Mutating a minibinder against a SPOR domain-containing protein

The binder covers a patch of strands, loops and short helical stretches on its target, a SPOR domain-containing protein from the Bacteroidota/Chlorobiota group. Exposed tryptophans lie among acidic and basic side chains there, and the patch includes the target's C-terminal tail. All structures and outcomes here are computed, and none is measured in an assay.

The target sequence: MKLSTLIPLSLILLFTLTQCDQPANDPEPTAEQQAAAEQARQDSLQEVARAEEAARQEALRQQVEAERTTLSYDEEGMYVVQLSAWRSADKAQTMQSYWVDAGFENASVIEVGDESTGEIWFRVRLGRFANEQDADKAVTLLMDDHSTEGWVYHLEDAATIDW

The starting binder, 86 residues long: DEEEEERELTIREAYKILLKQYKERIKKKNPDISDEELEDYEEMFYFHFGKMPYKYSKKNKGKNTFNEKEFEKFYEDFVKELRKNQ

Each mutant changes one binder residue in the parent, meaning the best design so far.

1. Phe47, in the binder's third helix, rests against the target's strand residues Gln82, Leu83, Ser84 and Trp151. Should we expect threonine in place of Phe47 to boost binding? No, expect a steep predicted decline. Threonine only grazes target Ala85, and is probably too short and polar to cover the surface the ring did.

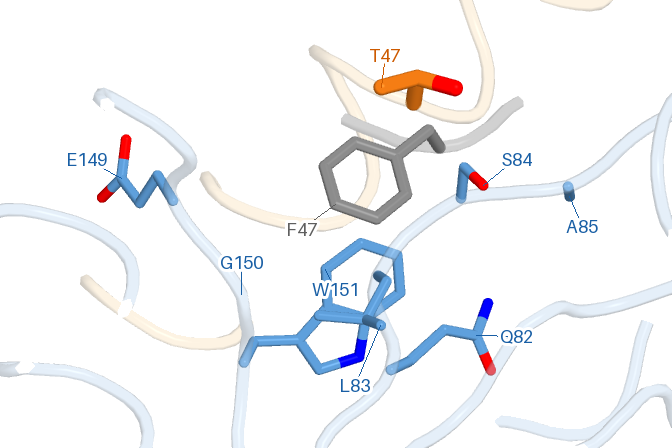
Threonine in place of Phe47 near target Gln82, Leu83, Ser84 and Trp151, with the old side chain gray, the new one orange and target residues blue. Throughout, dashed lines are the polar contacts of just the one model drawn; the text goes by what most predictions agree on, which may be fewer bonds.

2. Ile11, in the second helix, touches target Thr160 and Trp163. If the parent acquires leucine in place of Ile11, which way does binding move? Probably nowhere, as the prediction stays flat. Leucine meets target Ala159 instead, suggesting that one modest hydrophobic contact can substitute for another here.

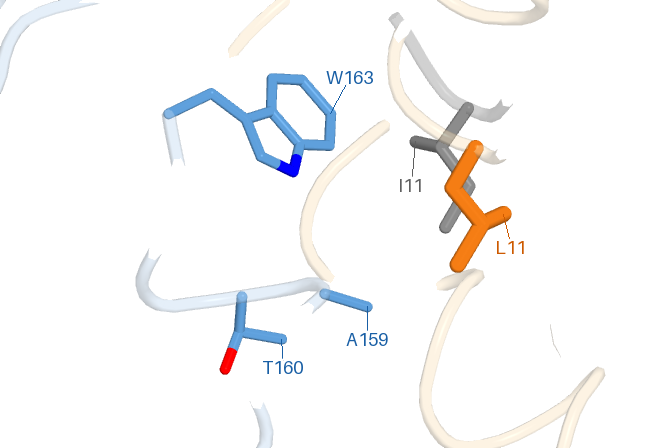
Leucine in place of Ile11, with target Ala159, Thr160 and Trp163.

3. Tyr15, one turn along, leans on target Trp163. Before we order histidine in place of Tyr15, does it hurt binding? No, it is predicted to help greatly, and this mutant becomes the parent. Histidine contacts target Glu119 and Trp121 and hydrogen-bonds to the backbone of Trp163, while binder Arg12 gains a salt bridge to target Asp162. The smaller ring, with its polar nitrogens, seems better suited to the space between loop and tail.

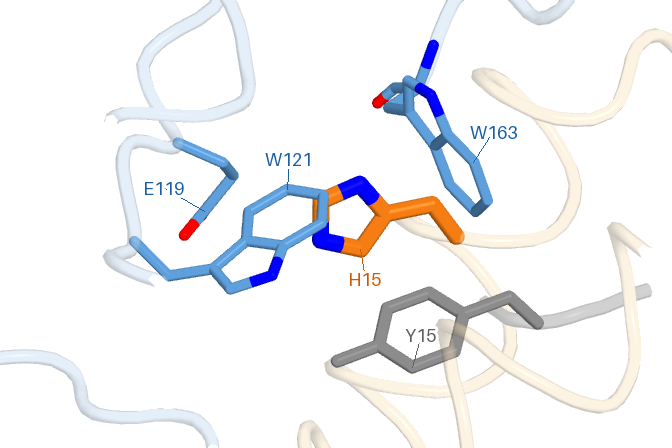
Histidine in place of Tyr15, with target Glu119, Trp121 and Trp163.

4. Arg12, in the second helix, now forms salt bridges with target Asp114 and Asp162, touches Thr117 and Trp163, and shares a backbone hydrogen bond with Asp162. What is the expected outcome of lysine in place of Arg12? Binding is likely much impaired. Lysine barely reaches Asp162, and binder His15 loses target Glu119 and Trp121. In this parent, arginine's broad guanidinium group may be needed to span both aspartates.

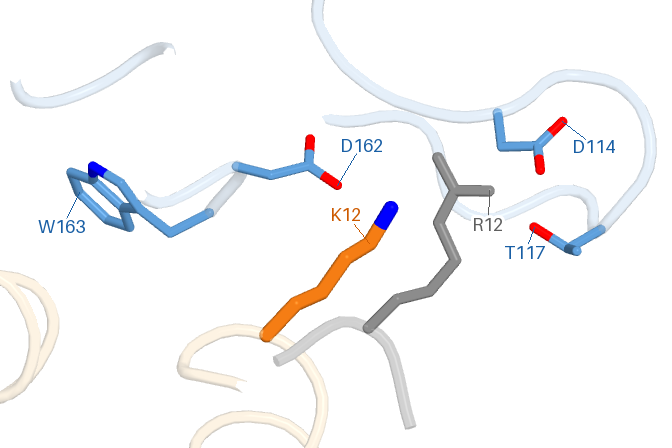
Lysine in place of Arg12, with target Asp114, Thr117, Asp162 and Trp163.

5. Glu39, in the third helix, lies against target Arg87 and pairs with Lys91. Is glutamine in place of Glu39 likely to strengthen binding? No, a large drop is predicted. Glutamine keeps the Arg87 contact but loses the salt bridge, and binder His15 again loses Glu119 and Trp121. This basic corner of the target apparently prefers a negative charge.

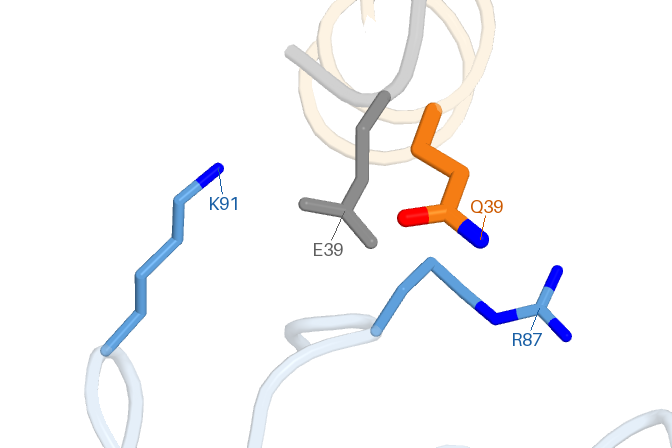
Glutamine in place of Glu39, with target Arg87 and Lys91.

6. Asn64, in a binder loop, hydrogen-bonds to the backbone of target Thr160 and touches Ile161. Suppose the parent takes valine in place of Asn64: where does binding go? Sharply downward, the prediction says. The mutant cannot be placed reliably on the target, so its contacts are unknown. Valine's side chain cannot form a hydrogen bond, which may contribute.

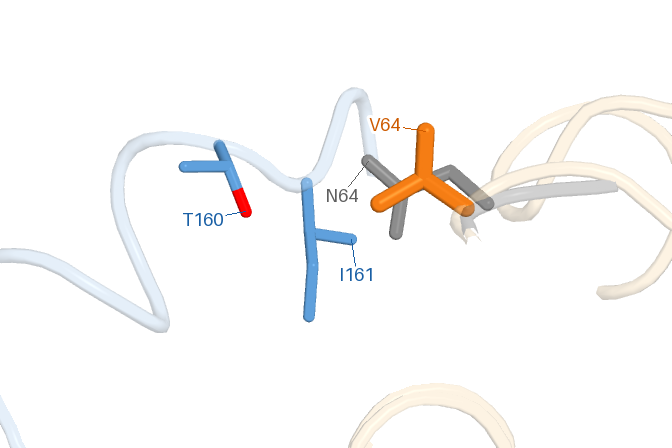
Valine in place of Asn64, laid onto the parent's pose beside target Thr160 and Ile161.

7. Arg12 still links target Asp114 and Asp162. Would tyrosine in place of Arg12 harm binding? Yes, predicted binding suffers badly. No trustworthy pose emerges, so any explanation is tentative, but a rigid, neutral ring could form neither salt bridge.

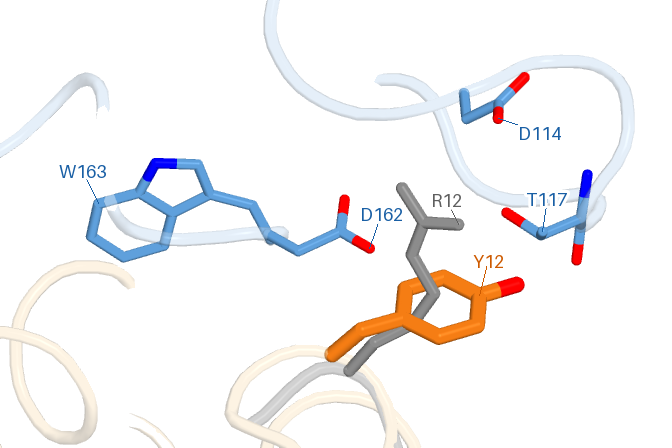
Tyrosine in place of Arg12, laid onto the parent's pose beside target Asp114, Asp162 and Trp163.

8. Glu43, in the third helix, contacts target Trp86 and Arg87, hydrogen-bonds to the Arg87 backbone and pairs with Lys91. How should serine in place of Glu43 compare with the parent? It is expected to bind far more weakly. Serine keeps Trp86 and finds the backbone of target Ala85, but gives up Arg87 and Lys91. It probably lacks the charge and reach this basic corner favors.

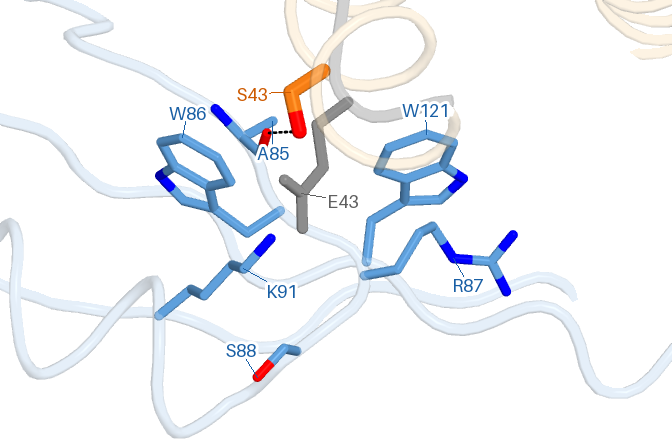
Serine in place of Glu43, with target Ala85, Trp86, Arg87 and Lys91.

9. Pro53, within the third helix, touches target Trp163. Can we expect a boost from alanine in place of Pro53? Yes, a clear gain is predicted, and this mutant is the new parent. Alanine only brushes target Ile161, but binder Ile11 gains Trp163, Arg12 pairs with Glu119, and Leu19 reaches Trp121. Some contacts go, including the bridge from binder Glu39 to target Lys91. Proline disrupts helical hydrogen bonding, so alanine may help by letting the helix settle differently.

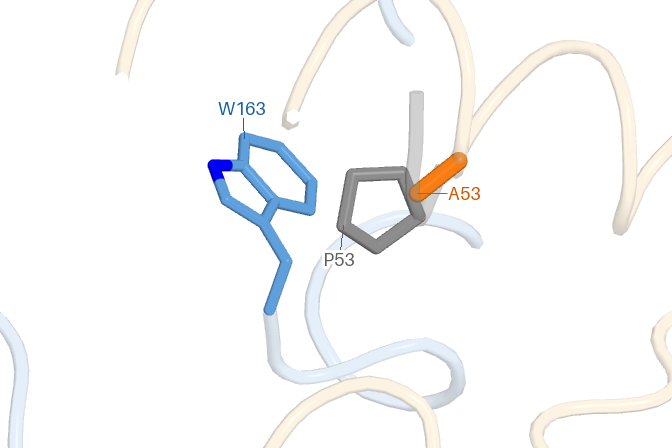
Alanine in place of Pro53, with target Trp163.

10. Phe49, also in the third helix, sits against target Trp163. With valine in place of Phe49, which direction would binding take? Downward, most likely, by a clear margin in the prediction. Valine makes no lasting target contact, and the new Arg12 and Leu19 contacts disappear. A large ring is probably needed to reach the tail's tryptophan.

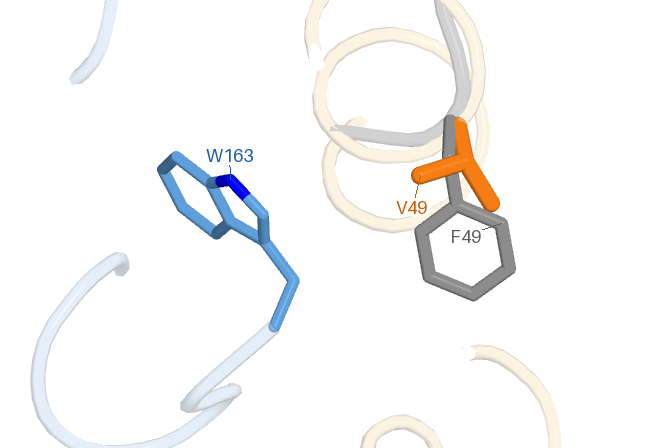
Valine in place of Phe49, with target Trp163.

11. Ser34 occupies a binder loop and makes no consistent contact with the target. Does ordering threonine in place of Ser34 cost any binding? No, it is predicted to be essentially neutral. Threonine also stays clear, so its extra methyl group presumably has nothing to affect.

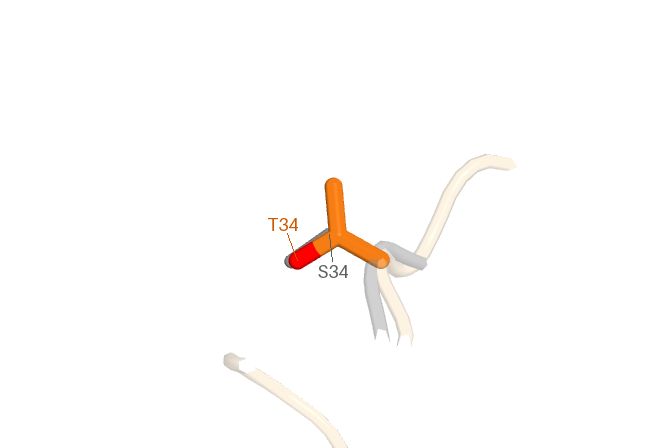
Threonine in place of Ser34, with no target residue close enough to draw.

12. Tyr46, in the third helix, contacts target Ala85, Trp121 and Trp163 and hydrogen-bonds to Arg123 and Trp163. What should we forecast for glutamine in place of Tyr46? Binding is likely comparable to the parent's. Glutamine retains Ala85 and Trp121, while binder Glu43 and Phe47 gain hydrogen bonds to target Ala85 and Trp151. These may offset the losses, which include the backbone bonds made by binder His15 and Asn64.

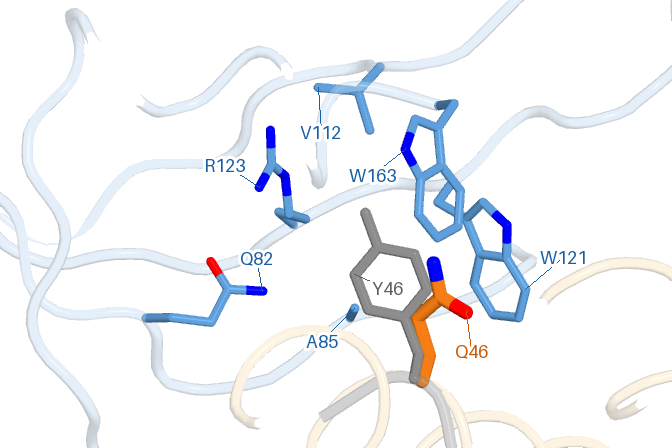
Glutamine in place of Tyr46, with target Ala85, Trp121, Arg123 and Trp163.

13. Lys58, late in the third helix, forms a salt bridge with target Asp157. Should arginine in place of Lys58 improve binding? No, expect no change in the prediction. Arginine holds no steady target contact, which suggests the bridge contributes little.

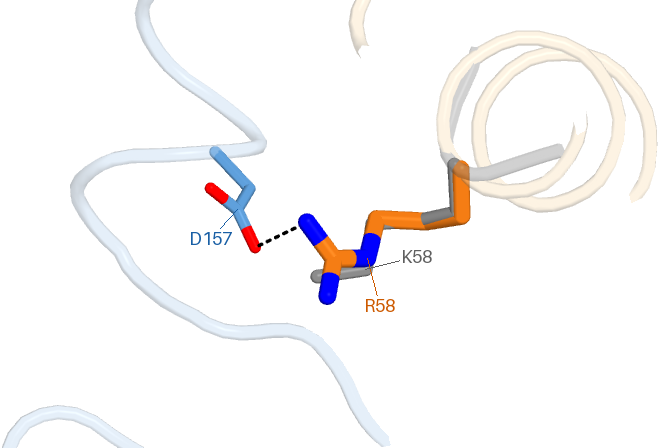
Arginine in place of Lys58, with target Asp157.

14. Gly62, in a binder loop, just skims target Thr160. If the parent gains serine in place of Gly62, which way does binding shift? It is predicted to stay level. Serine skims Thr160 too, and the loop seems to have room for a small side chain.

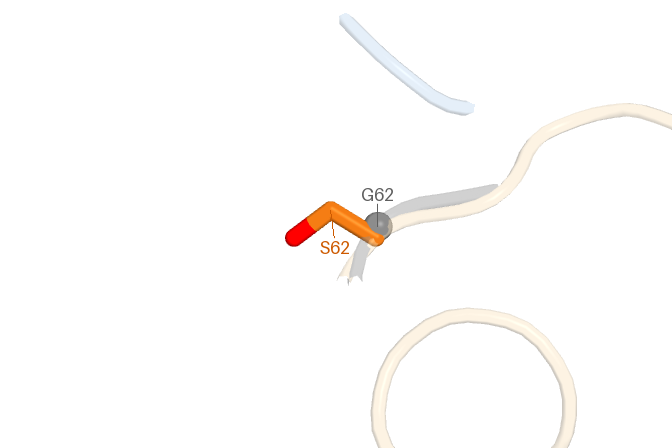
Serine in place of Gly62, with no target residue close enough to draw.

15. Tyr46 remains nestled among target Ala85, Trp121, Arg123 and Trp163. Would arginine in place of Tyr46 damage binding? No, the computed effect is about neutral. Arginine keeps only Trp121, and neighboring contacts rearrange. Glutamine kept that contact too, so a long side chain lying against this tryptophan may be enough.

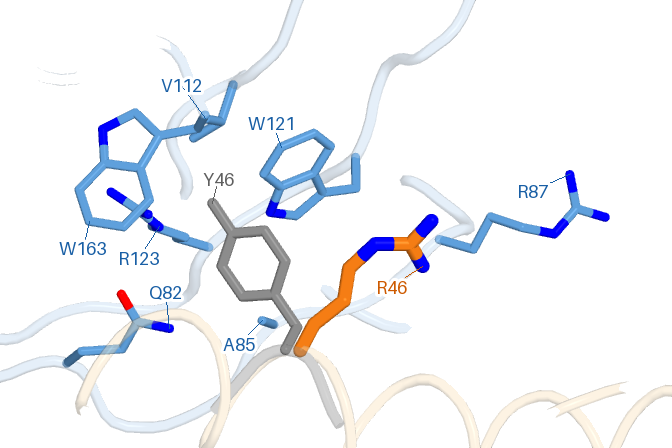
Arginine in place of Tyr46, with target Ala85, Trp121, Arg123 and Trp163.

16. In the current parent, Arg12 pairs with target Glu119 and Asp162 and hydrogen-bonds to the Asp162 backbone. What is the expected result of lysine in place of Arg12 now? Binding is likely similar to the parent's. Lysine keeps the Asp162 salt bridge, which it lost in mutant 4. The parents differ only at position 53, so alanine there appears to let either basic side chain reach the tail.

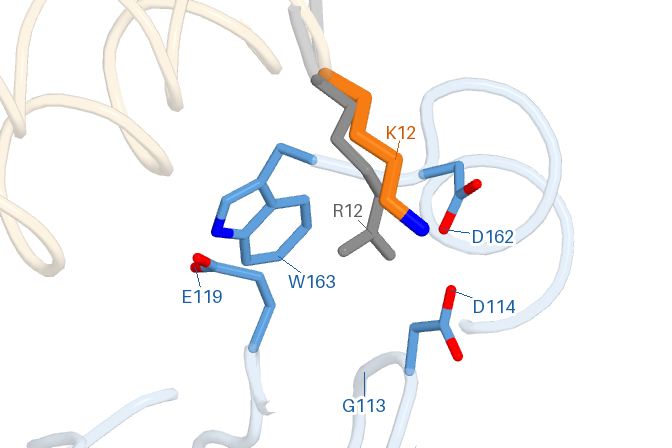
Lysine in place of Arg12, with target Asp114, Glu119 and Asp162.

17. Glu43 now rests against target Ser84 and Trp86. Is a boost likely from aspartate in place of Glu43? No, predicted binding holds steady. Aspartate keeps Trp86 and hydrogen-bonds to the backbone of target Arg87, a bond that binder Glu39 gives up. Unlike serine, it preserves the charge, which may explain the tolerance, although serine was tried in an earlier parent.

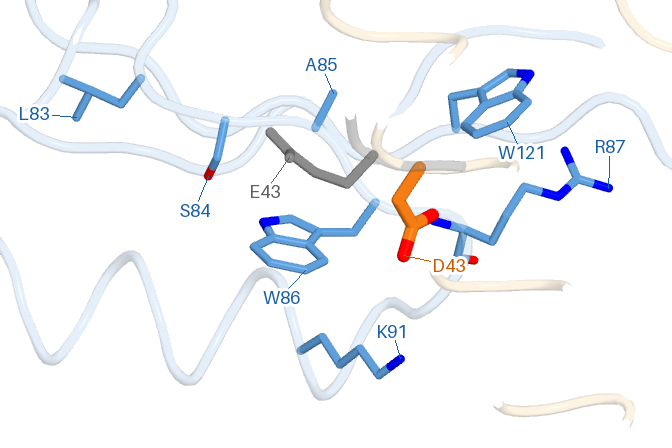
Aspartate in place of Glu43, with target Ser84, Trp86, Arg87 and Lys91.

The best design overall is mutant 9, which carries histidine in place of Tyr15 and alanine in place of Pro53. Its interface is modelled with confidence, and it is predicted to bind far better than the starting design.

Its sequence: DEEEEERELTIREAHKILLKQYKERIKKKNPDISDEELEDYEEMFYFHFGKMAYKYSKKNKGKNTFNEKEFEKFYEDFVKELRKNQ

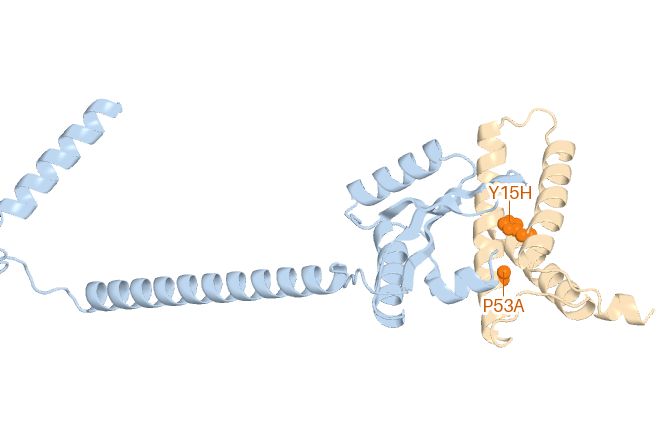
The whole final complex, with the target pale blue, the binder pale orange and the side chains that differ from the start as orange spheres.

The predictions favor a binder that holds the target's tail and strands together. At the tail, they favor His15 between target Trp121 and the Trp163 backbone, a large ring at binder position 49 against Trp163, and a positive charge at 12 facing Asp162. Arginine is the safer choice there, since lysine is tolerated only alongside Ala53, itself preferred over proline. Binder Asn64 is worth keeping beside target Thr160 and Ile161. On the strands, the predictions favor Phe47 over target Gln82, Leu83 and Trp151, with acidic side chains at binder positions 39 and 43 near target Trp86, Arg87 and Lys91.

Binder positions 11, 34, 46, 58 and 62 accept the substitutions tried without a predicted gain. What the predictions argue against is shrinking the rings at 47 and 49, removing the charge at 12, 39 or 43, and trading the polar amide at 64 for valine.